# An antibody Fv against a Bacillota acylphosphatase

Target, acylphosphatase from Bacillota: MITLQLNVYGFVQGVGFRFFTQRLADSYGDLTGFVKNEMDGSVTIEVRGPKQSVMKFVEDVKRSPAPSGHVDRVSITEIVDEKSYNGFKVIGY

Starting Fv, numbered sequentially along each chain: VH: EVKLQESGGGLVQPGGSLKLSCATSGFTVSEYFMYWVRQTPEKRLEWVAYISPSGGLTYYPDTVKGRFTISRDNAKNTLYLQMSRLKSEDTAMYYCARPLRPAGIAYWGQGTTVTVSS VL: DIVLTQSPSSLSASLGDTITITCHASQNDEVVISWYQQKPGNIPKLLIYKVSSLQTGVPSRFSGSGSGTGFTLTISSLQPEDIATYYCQQLANEHLTFGGGTKLEIK

A model of the two together, with the target as the first chain:
Amino acid sequence: MITLQLNVYGFVQGVGFRFFTQRLADSYGDLTGFVKNEMDGSVTIEVRGPKQSVMKFVEDVKRSPAPSGHVDRVSITEIVDEKSYNGFKVIGY
Amino acid sequence: EVKLQESGGGLVQPGGSLKLSCATSGFTVSEYFMYWVRQTPEKRLEWVAYISPSGGLTYYPDTVKGRFTISRDNAKNTLYLQMSRLKSEDTAMYYCARPLRPAGIAYWGQGTTVTVSS
Amino acid sequence: DIVLTQSPSSLSASLGDTITITCHASQNDEVVISWYQQKPGNIPKLLIYKVSSLQTGVPSRFSGSGSGTGFTLTISSLQPEDIATYYCQQLANEHLTFGGGTKLEIK
């Protein structure tokens, strides 16, 4: 089990990116976390699950989960603290 | 040069089945969502399906969900649409298409005609 | 599903005119509109994406604007080749929708 924070840059707001990210995460069956928009136009994802599933999810995010979106860059940070999440949530601000 | 070529259209009876193919070239197909869009005789544009780059996620409107299946073979640069339990309202020109990144459906094939008639 | 309502359904205008076509979204779900031109006998052609960005090769007399639920395609200095049907399109959630189309004729 690993937990990653992804900071996602590109055309990632206004295209359903958070919704499609949730659908992508749920398709794995073993991922938890959240996705939220940031004020600077980027998206933050925290994802927790088996390493293989998490790393595949990261590659899918780089190709954009949203058909109308585009990802220019993803910054990845491992969260070493123990965290738990209830499912994979869209955080709406 | 991005190129999309549909095939497999034809005349079928109601309740019948048909499989459409779309051959692609000029881009790395595994990097893109791919779409099927149809145009009815009344000239309405209707989305039929789209599929994620890996093929792991597929999306359909309620009008075709459970009857149509989009799939892809990235090694063969080919997109498919399996249509079952066809109805007269499925009569249309069927296009395969590729989006820009970001947004917009910039590349369309010439289409293949499906006619469902008794 | 987000319903896109185009207005007008048909329009007749003179060469050199400026016209506008509107596209109304039934919900404000951070909708991003694309616009397409389909000339008689041709396949659809992308004109505008991301509300206001011109696709490569599209004349600058085409422009897009809007936000929320209201979006507009503007065509200035109408040319004979602008005879076409125009469609708006969105994909803000999983269901992609098109507007009903606006048929443009030139008098």

All structures and outcomes here were computed, and no affinity was measured.

## The target's Phe20 and Pro65–Pro67 loop

With VH Y35N, VH Y59Q and VL N93I engineered into the starting design, the target was predicted to find it a looser partner. VH Tyr59 had packed against target Phe20, while VL Asn93 grazed that ring and VH Tyr35 grazed target Pro67. The variant could not be placed reliably. Losing an aromatic partner for Phe20 may have mattered, but the start remained the running best.

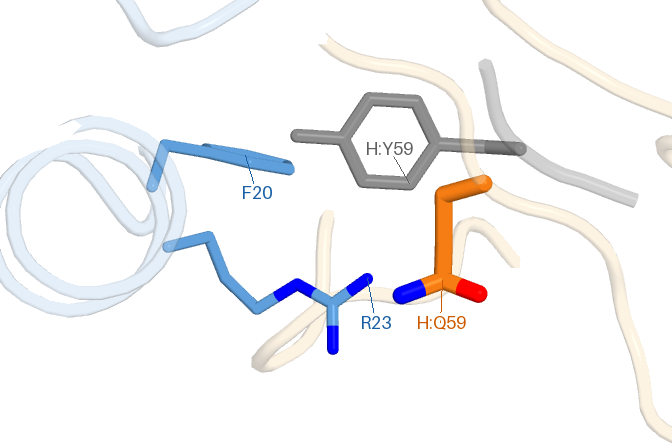
VH Y59Q beside target Phe20 and Arg23, with the old side chain gray, the new one orange and target residues blue. In every panel, a dashed line is a polar contact in that particular model; only those that persist from model to model count as bonds in the text.

The VH F33Y, P99Y and L100F variant, set against the running best, was predicted to bind far more weakly. VH Phe33 had lain against target Pro65, Ala66 and Pro67, a nonpolar surface suited to an aromatic ring. VH Pro99 and Leu100 only brushed target Pro67. No dependable pose emerged, perhaps because the added bulk crowded this loop.

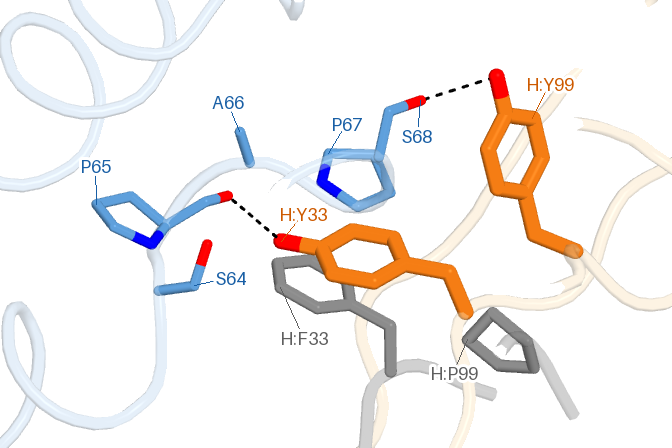
VH F33Y and P99Y at the target's Ser64–Ser68 stretch.

The expected effect on affinity of VH R101S with VL V32K was detrimental. VH Arg101 had rested on target His70, and VL Val32 on target Phe11 and Gly14. The new arrangement was uncertain, though lysine plausibly brought an unwelcome charge to a nonpolar contact.

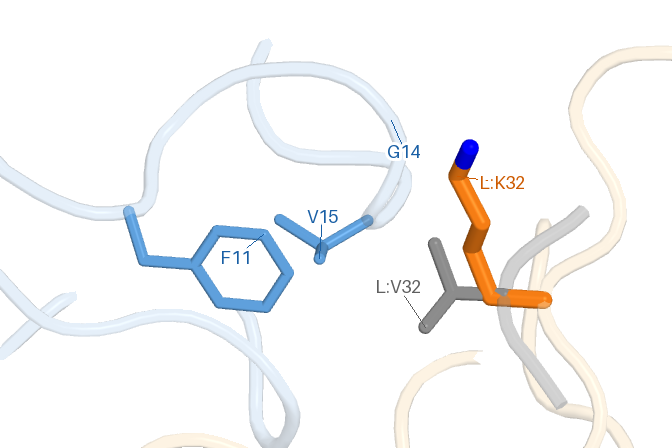
VL V32K near target Phe11, Gly14 and Val15.

With VH F33L, VH L57N and VL L91S, the modelled hold on the target loosened greatly. Three hydrophobic contacts were altered together: VH Phe33 on the target's proline loop, VH Leu57 on target Leu24, and VL Leu91 on target Pro67. The replacements offered less nonpolar surface, which may explain why no convincing complex was found.

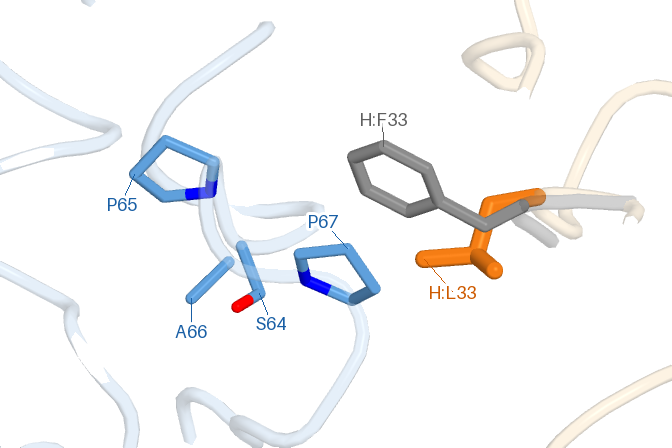
VH F33L near target Ser64–Pro67, with the variant laid onto the earlier design's pose.

With VH Y59E and VL K50R applied, predicted binding was reduced. The original residues had packed on target Phe20 and Phe11, respectively. Arginine kept lysine's charge, whereas glutamate put a carboxylate in place of a ring. The latter seemed the harsher change, but the pose was too uncertain to tell.

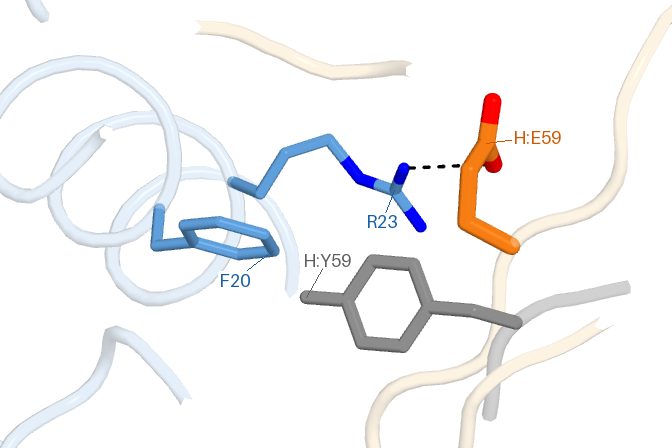
VH Y59E beside target Phe20 and Arg23.

What happened to computed binding with VH L100Y and VL L91F was that it went down. Both leucines had bordered target Pro67, the VL one packing against it and the VH one just reaching it. The variant had no trustworthy pose, suggesting that hydrophobicity alone was insufficient and shape mattered too.

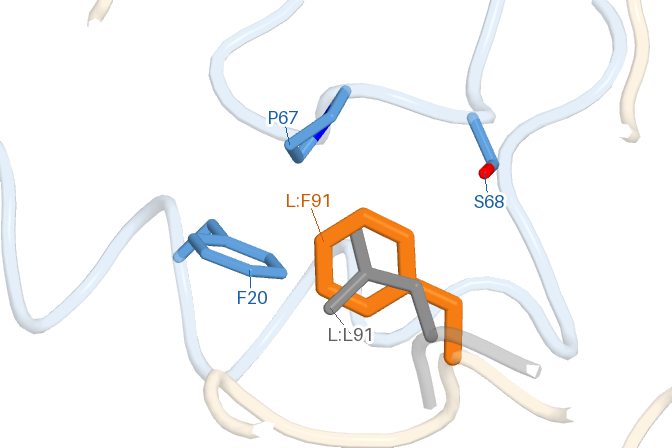
VL L91F near target Phe20, Pro67 and Ser68.

## The target's Ser68 and neighboring loops

With VH A103N and VL A92N built in, the target was predicted to find the Fv an essentially unchanged partner. VH Asn103 kept alanine's backbone hydrogen bond to target Ser68 and added packing on that residue and target Phe11. VL Ala92 had skimmed target Val15 and Gly16, and its replacement made a backbone hydrogen bond to Gly16. However, VH Pro102 lost contact with target His70. The new contacts brought no net gain, and neither change was kept.

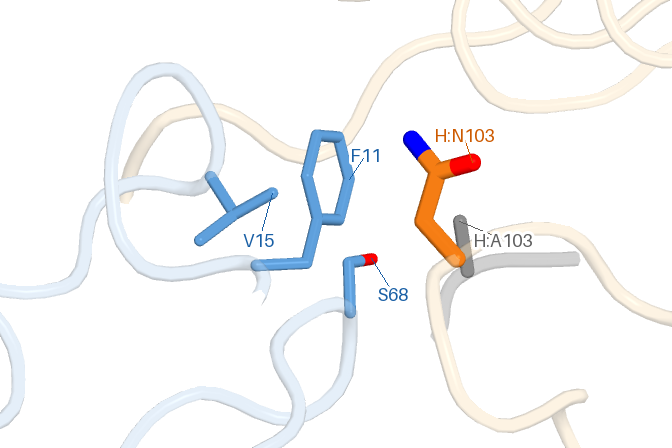
VH A103N with target Phe11, Val15 and Ser68.

The VH F33G and VL L91T variant was expected to bind much more weakly than the running best. Both original side chains had packed on target Pro67. Glycine removed one entirely, and threonine made the other shorter and more polar. That probably left the proline poorly covered, although no reliable structure showed it.

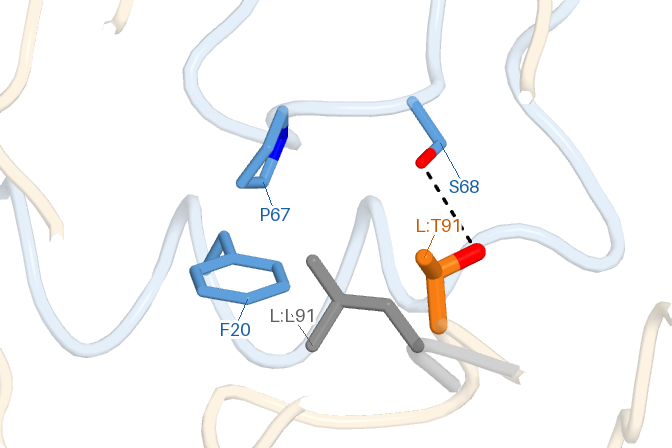
VL L91T near target Phe20, Pro67 and Ser68.

The predicted effect of VH S54G, VH R101Y and VL L91Y on affinity was unfavorable. VH Ser54 had scarcely reached target Arg63, while VH Arg101 and VL Leu91 packed on target His70 and Pro67. The binding mode became unclear, and a ring at VL 91 was again one suspect among several.

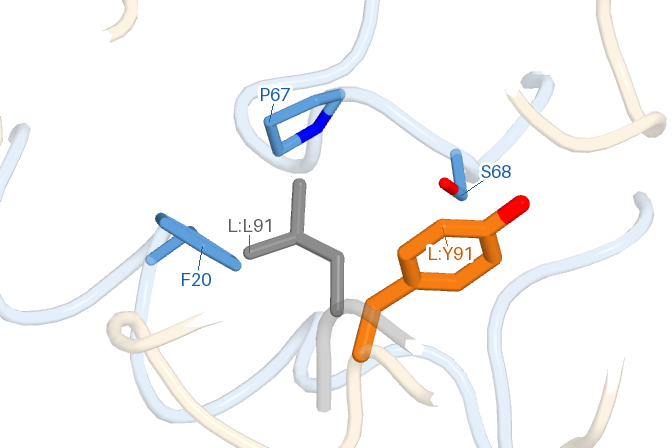
VL L91Y near target Phe20, Pro67 and Ser68.

## The target's charged residues and helices

With VH F33T, VH L100F and VL E30K, the computed grip slackened sharply, and no credible pose remained. VL Glu30 had packed on target Gly14 and formed a salt bridge with target Arg18, which lysine would be expected to repel. The variant also removed the VH Phe33 ring from the proline loop and enlarged VH Leu100 at its edge, so charge reversal could not be singled out.

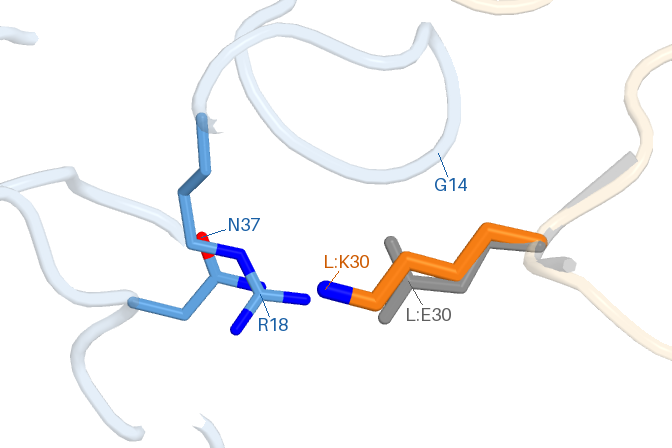
VL E30K near target Gly14, Arg18 and Asn37, with the variant laid onto the earlier design's pose.

With VH Y59R and VL V31R applied, binding was presumably reduced, the predicted placement being unreliable. VL Val31 had only grazed target Gly14, but VH Tyr59 had packed on target Phe20. Neutral, acidic and basic replacements for that tyrosine had now all accompanied losses, suggesting that its ring mattered.

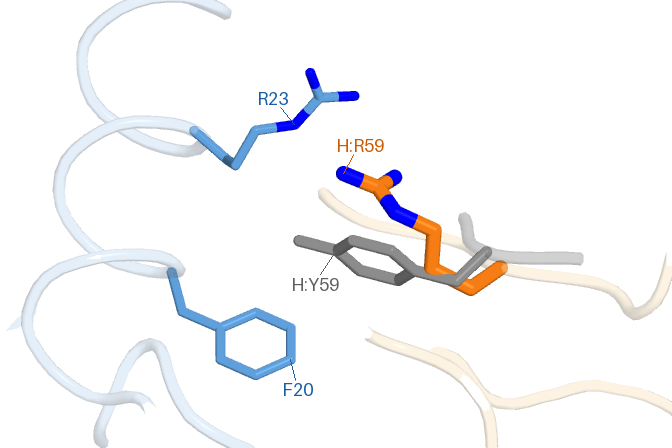
VH Y59R beside target Phe20 and Arg23.

What happened with VH S54R, P99S and R101P was that predicted binding went up. Where VH Ser54 had brushed target Arg63, arginine reached a salt bridge with target Asp60 and a hydrogen bond to target Tyr28, despite Arg63's like charge nearby. VH Ser99 still grazed target Pro67, and VH Pro101 preserved the packing on target His70.

Elsewhere, VH Pro53 gained packing on target Arg63, and target Ser68 gained packing from VH Ala103 and a hydrogen bond from the VL Leu91 backbone. VL Val32 lost its packing on target Gly14. The salt bridge was a plausible contributor, though never isolated, and all three changes entered the new running best.

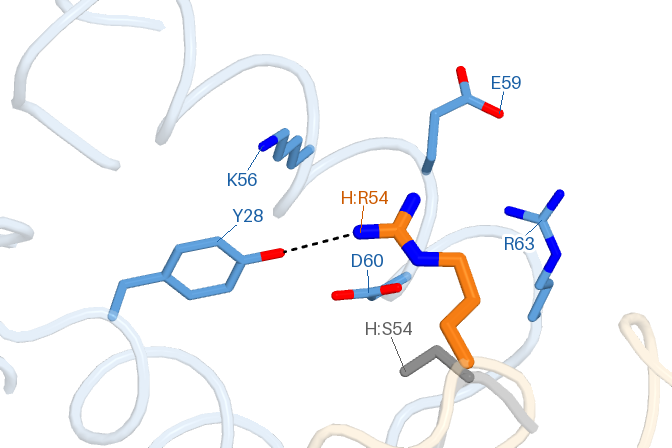
VH S54R among target Tyr28, Lys56, Glu59, Asp60 and Arg63.

## The target's Arg63–His70 stretch

With VH F33K alone engineered into the running best, the target was predicted to find it a far looser partner. A flexible, charged chain replaced the ring on target Pro65, Ala66 and Pro67, and the complex could no longer be modelled with confidence. This change isolated the position and supported the inference that the loop needed phenylalanine's flat, nonpolar face.

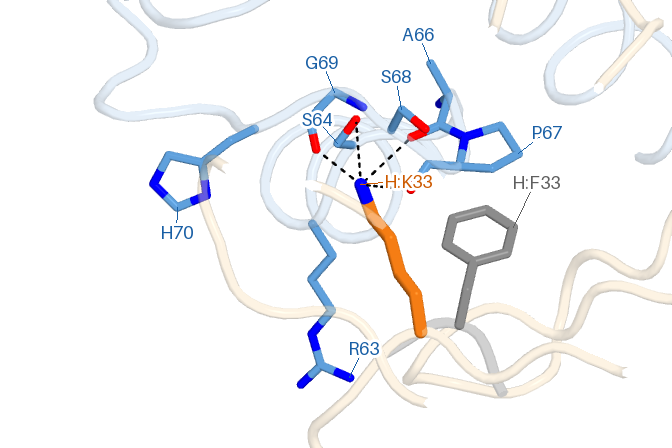
VH F33K near target Arg63, Ser64 and Ala66–His70.

The VH P101F and VL L91Q variant, compared with the running best, bound more weakly in the prediction. VH Phe101 still packed on target His70. VL Gln91, like leucine, packed on target Pro67 and hydrogen-bonded to target Ser68. VH Pro53 lost its packing on target Arg63, but the largely preserved contacts offered little explanation.

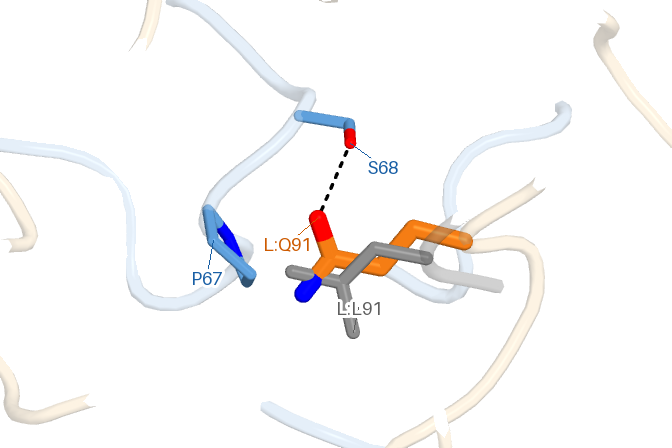
VL L91Q with target Pro67 and Ser68.

The expected effect on affinity of VH S30G was beneficial. Serine and glycine alike made only marginal contact with target Arg63. VH Leu57 gained packing on target Arg23, while VH Arg54 lost its hydrogen bond to target Tyr28 and VL Glu30 its packing on target Gly14. These shifts did not clearly explain the gain, though glycine may have let CDR-H1 settle differently. The change was carried forward.

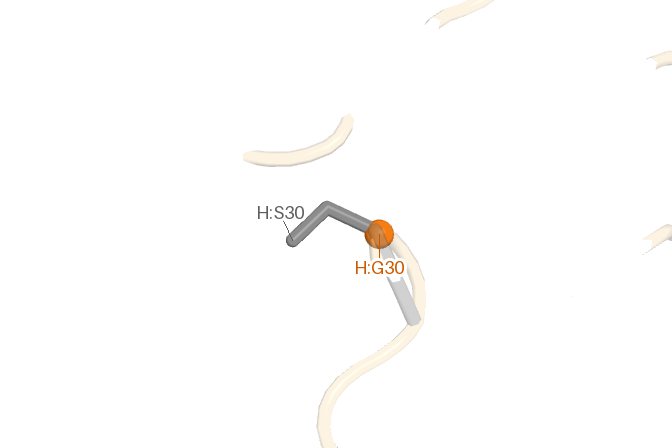
VH S30G, with no target residue close enough to be drawn.

With VH F33W and Y35N, the modelled hold loosened markedly. Tryptophan kept phenylalanine's packing on target Pro65–Pro67 and added a hydrogen bond to the target Ser64 backbone. VH Asn35 lost tyrosine's light touch on target Pro67.

VL Glu30 formed a salt bridge with target Arg18, and VL Val32 and Leu91 gained packing on target Gly14 and Phe20, respectively. However, VH Glu31 lost its packing and salt bridge with target Arg63, and VH Leu57 left target Arg23. The larger ring may have displaced VH, but Y35N, also present in an earlier loss, could have contributed.

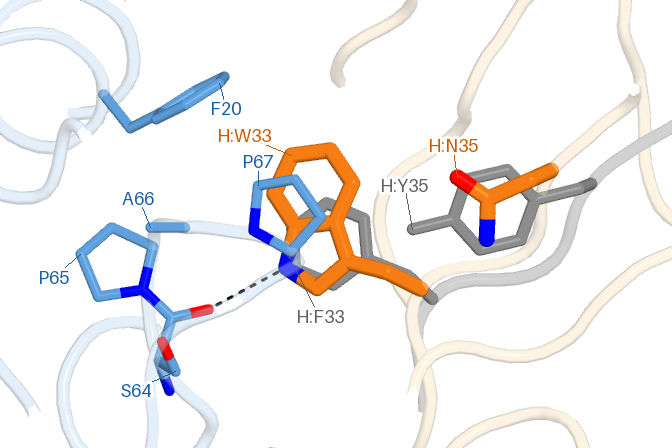
VH F33W and Y35N with target Phe20 and Ser64–Pro67.

With VL V32T and L91I applied, predicted binding was enhanced, and both changes were kept. VL Thr32 skimmed target Gly14 as valine had, and VL Ile91 packed on target Pro67 as leucine had. The contacts did not explain the gain. Isoleucine may have fitted the proline better while keeping leucine's size and hydrophobicity, but neither change was tried alone.

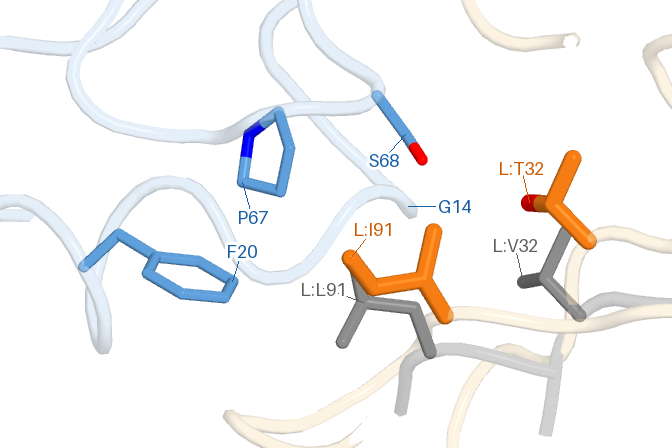
VL L91I and V32T with target Gly14, Phe20, Pro67 and Ser68.

## The interface as a whole

That variant was the best overall, carrying VH S30G, S54R, P99S and R101P with VL V32T and L91I. It was predicted to bind far better than the start, with moderate confidence in its interface.

Final sequence: VH: EVKLQESGGGLVQPGGSLKLSCATSGFTVGEYFMYWVRQTPEKRLEWVAYISPRGGLTYYPDTVKGRFTISRDNAKNTLYLQMSRLKSEDTAMYYCARSLPPAGIAYWGQGTTVTVSS VL: DIVLTQSPSSLSASLGDTITITCHASQNDEVTISWYQQKPGNIPKLLIYKVSSLQTGVPSRFSGSGSGTGFTLTISSLQPEDIATYYCQQIANEHLTFGGGTKLEIK

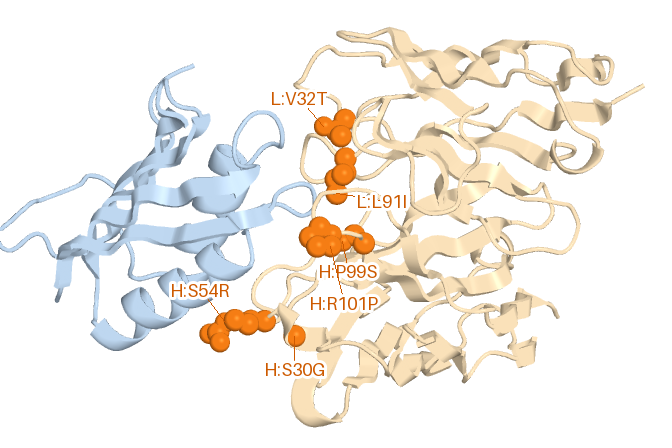
The final complex, with the target pale blue, the binder pale orange and side chains that differ from the start as orange spheres.

The predictions favored nonpolar cover for the target's Pro65–Pro67 loop: phenylalanine at VH 33 and a medium-sized aliphatic residue at VL 91, with VH Tyr50 alongside. Every large loss involved replacing VH Phe33, although only lysine was tested alone. They also favored retaining VH Tyr59 on target Phe20. In the final model, VH Leu57 covered target Leu24, VH Pro101 met target His70, and VH Pro102 and VL Lys50 packed on target Phe11.

Around this core, the favored design had glycine at VH 30 and paired complementary charges: VH Arg54 with target Asp60, VH Glu31 with target Arg63, and VL Glu94 with target Arg23. The predictions argued against replacing VH Phe33 and, less directly, against aromatic or polar residues at VL 91, rings at VH 100, and losing the ring at VH 59. Extra hydrogen bonds alone were no assurance of tighter predicted binding.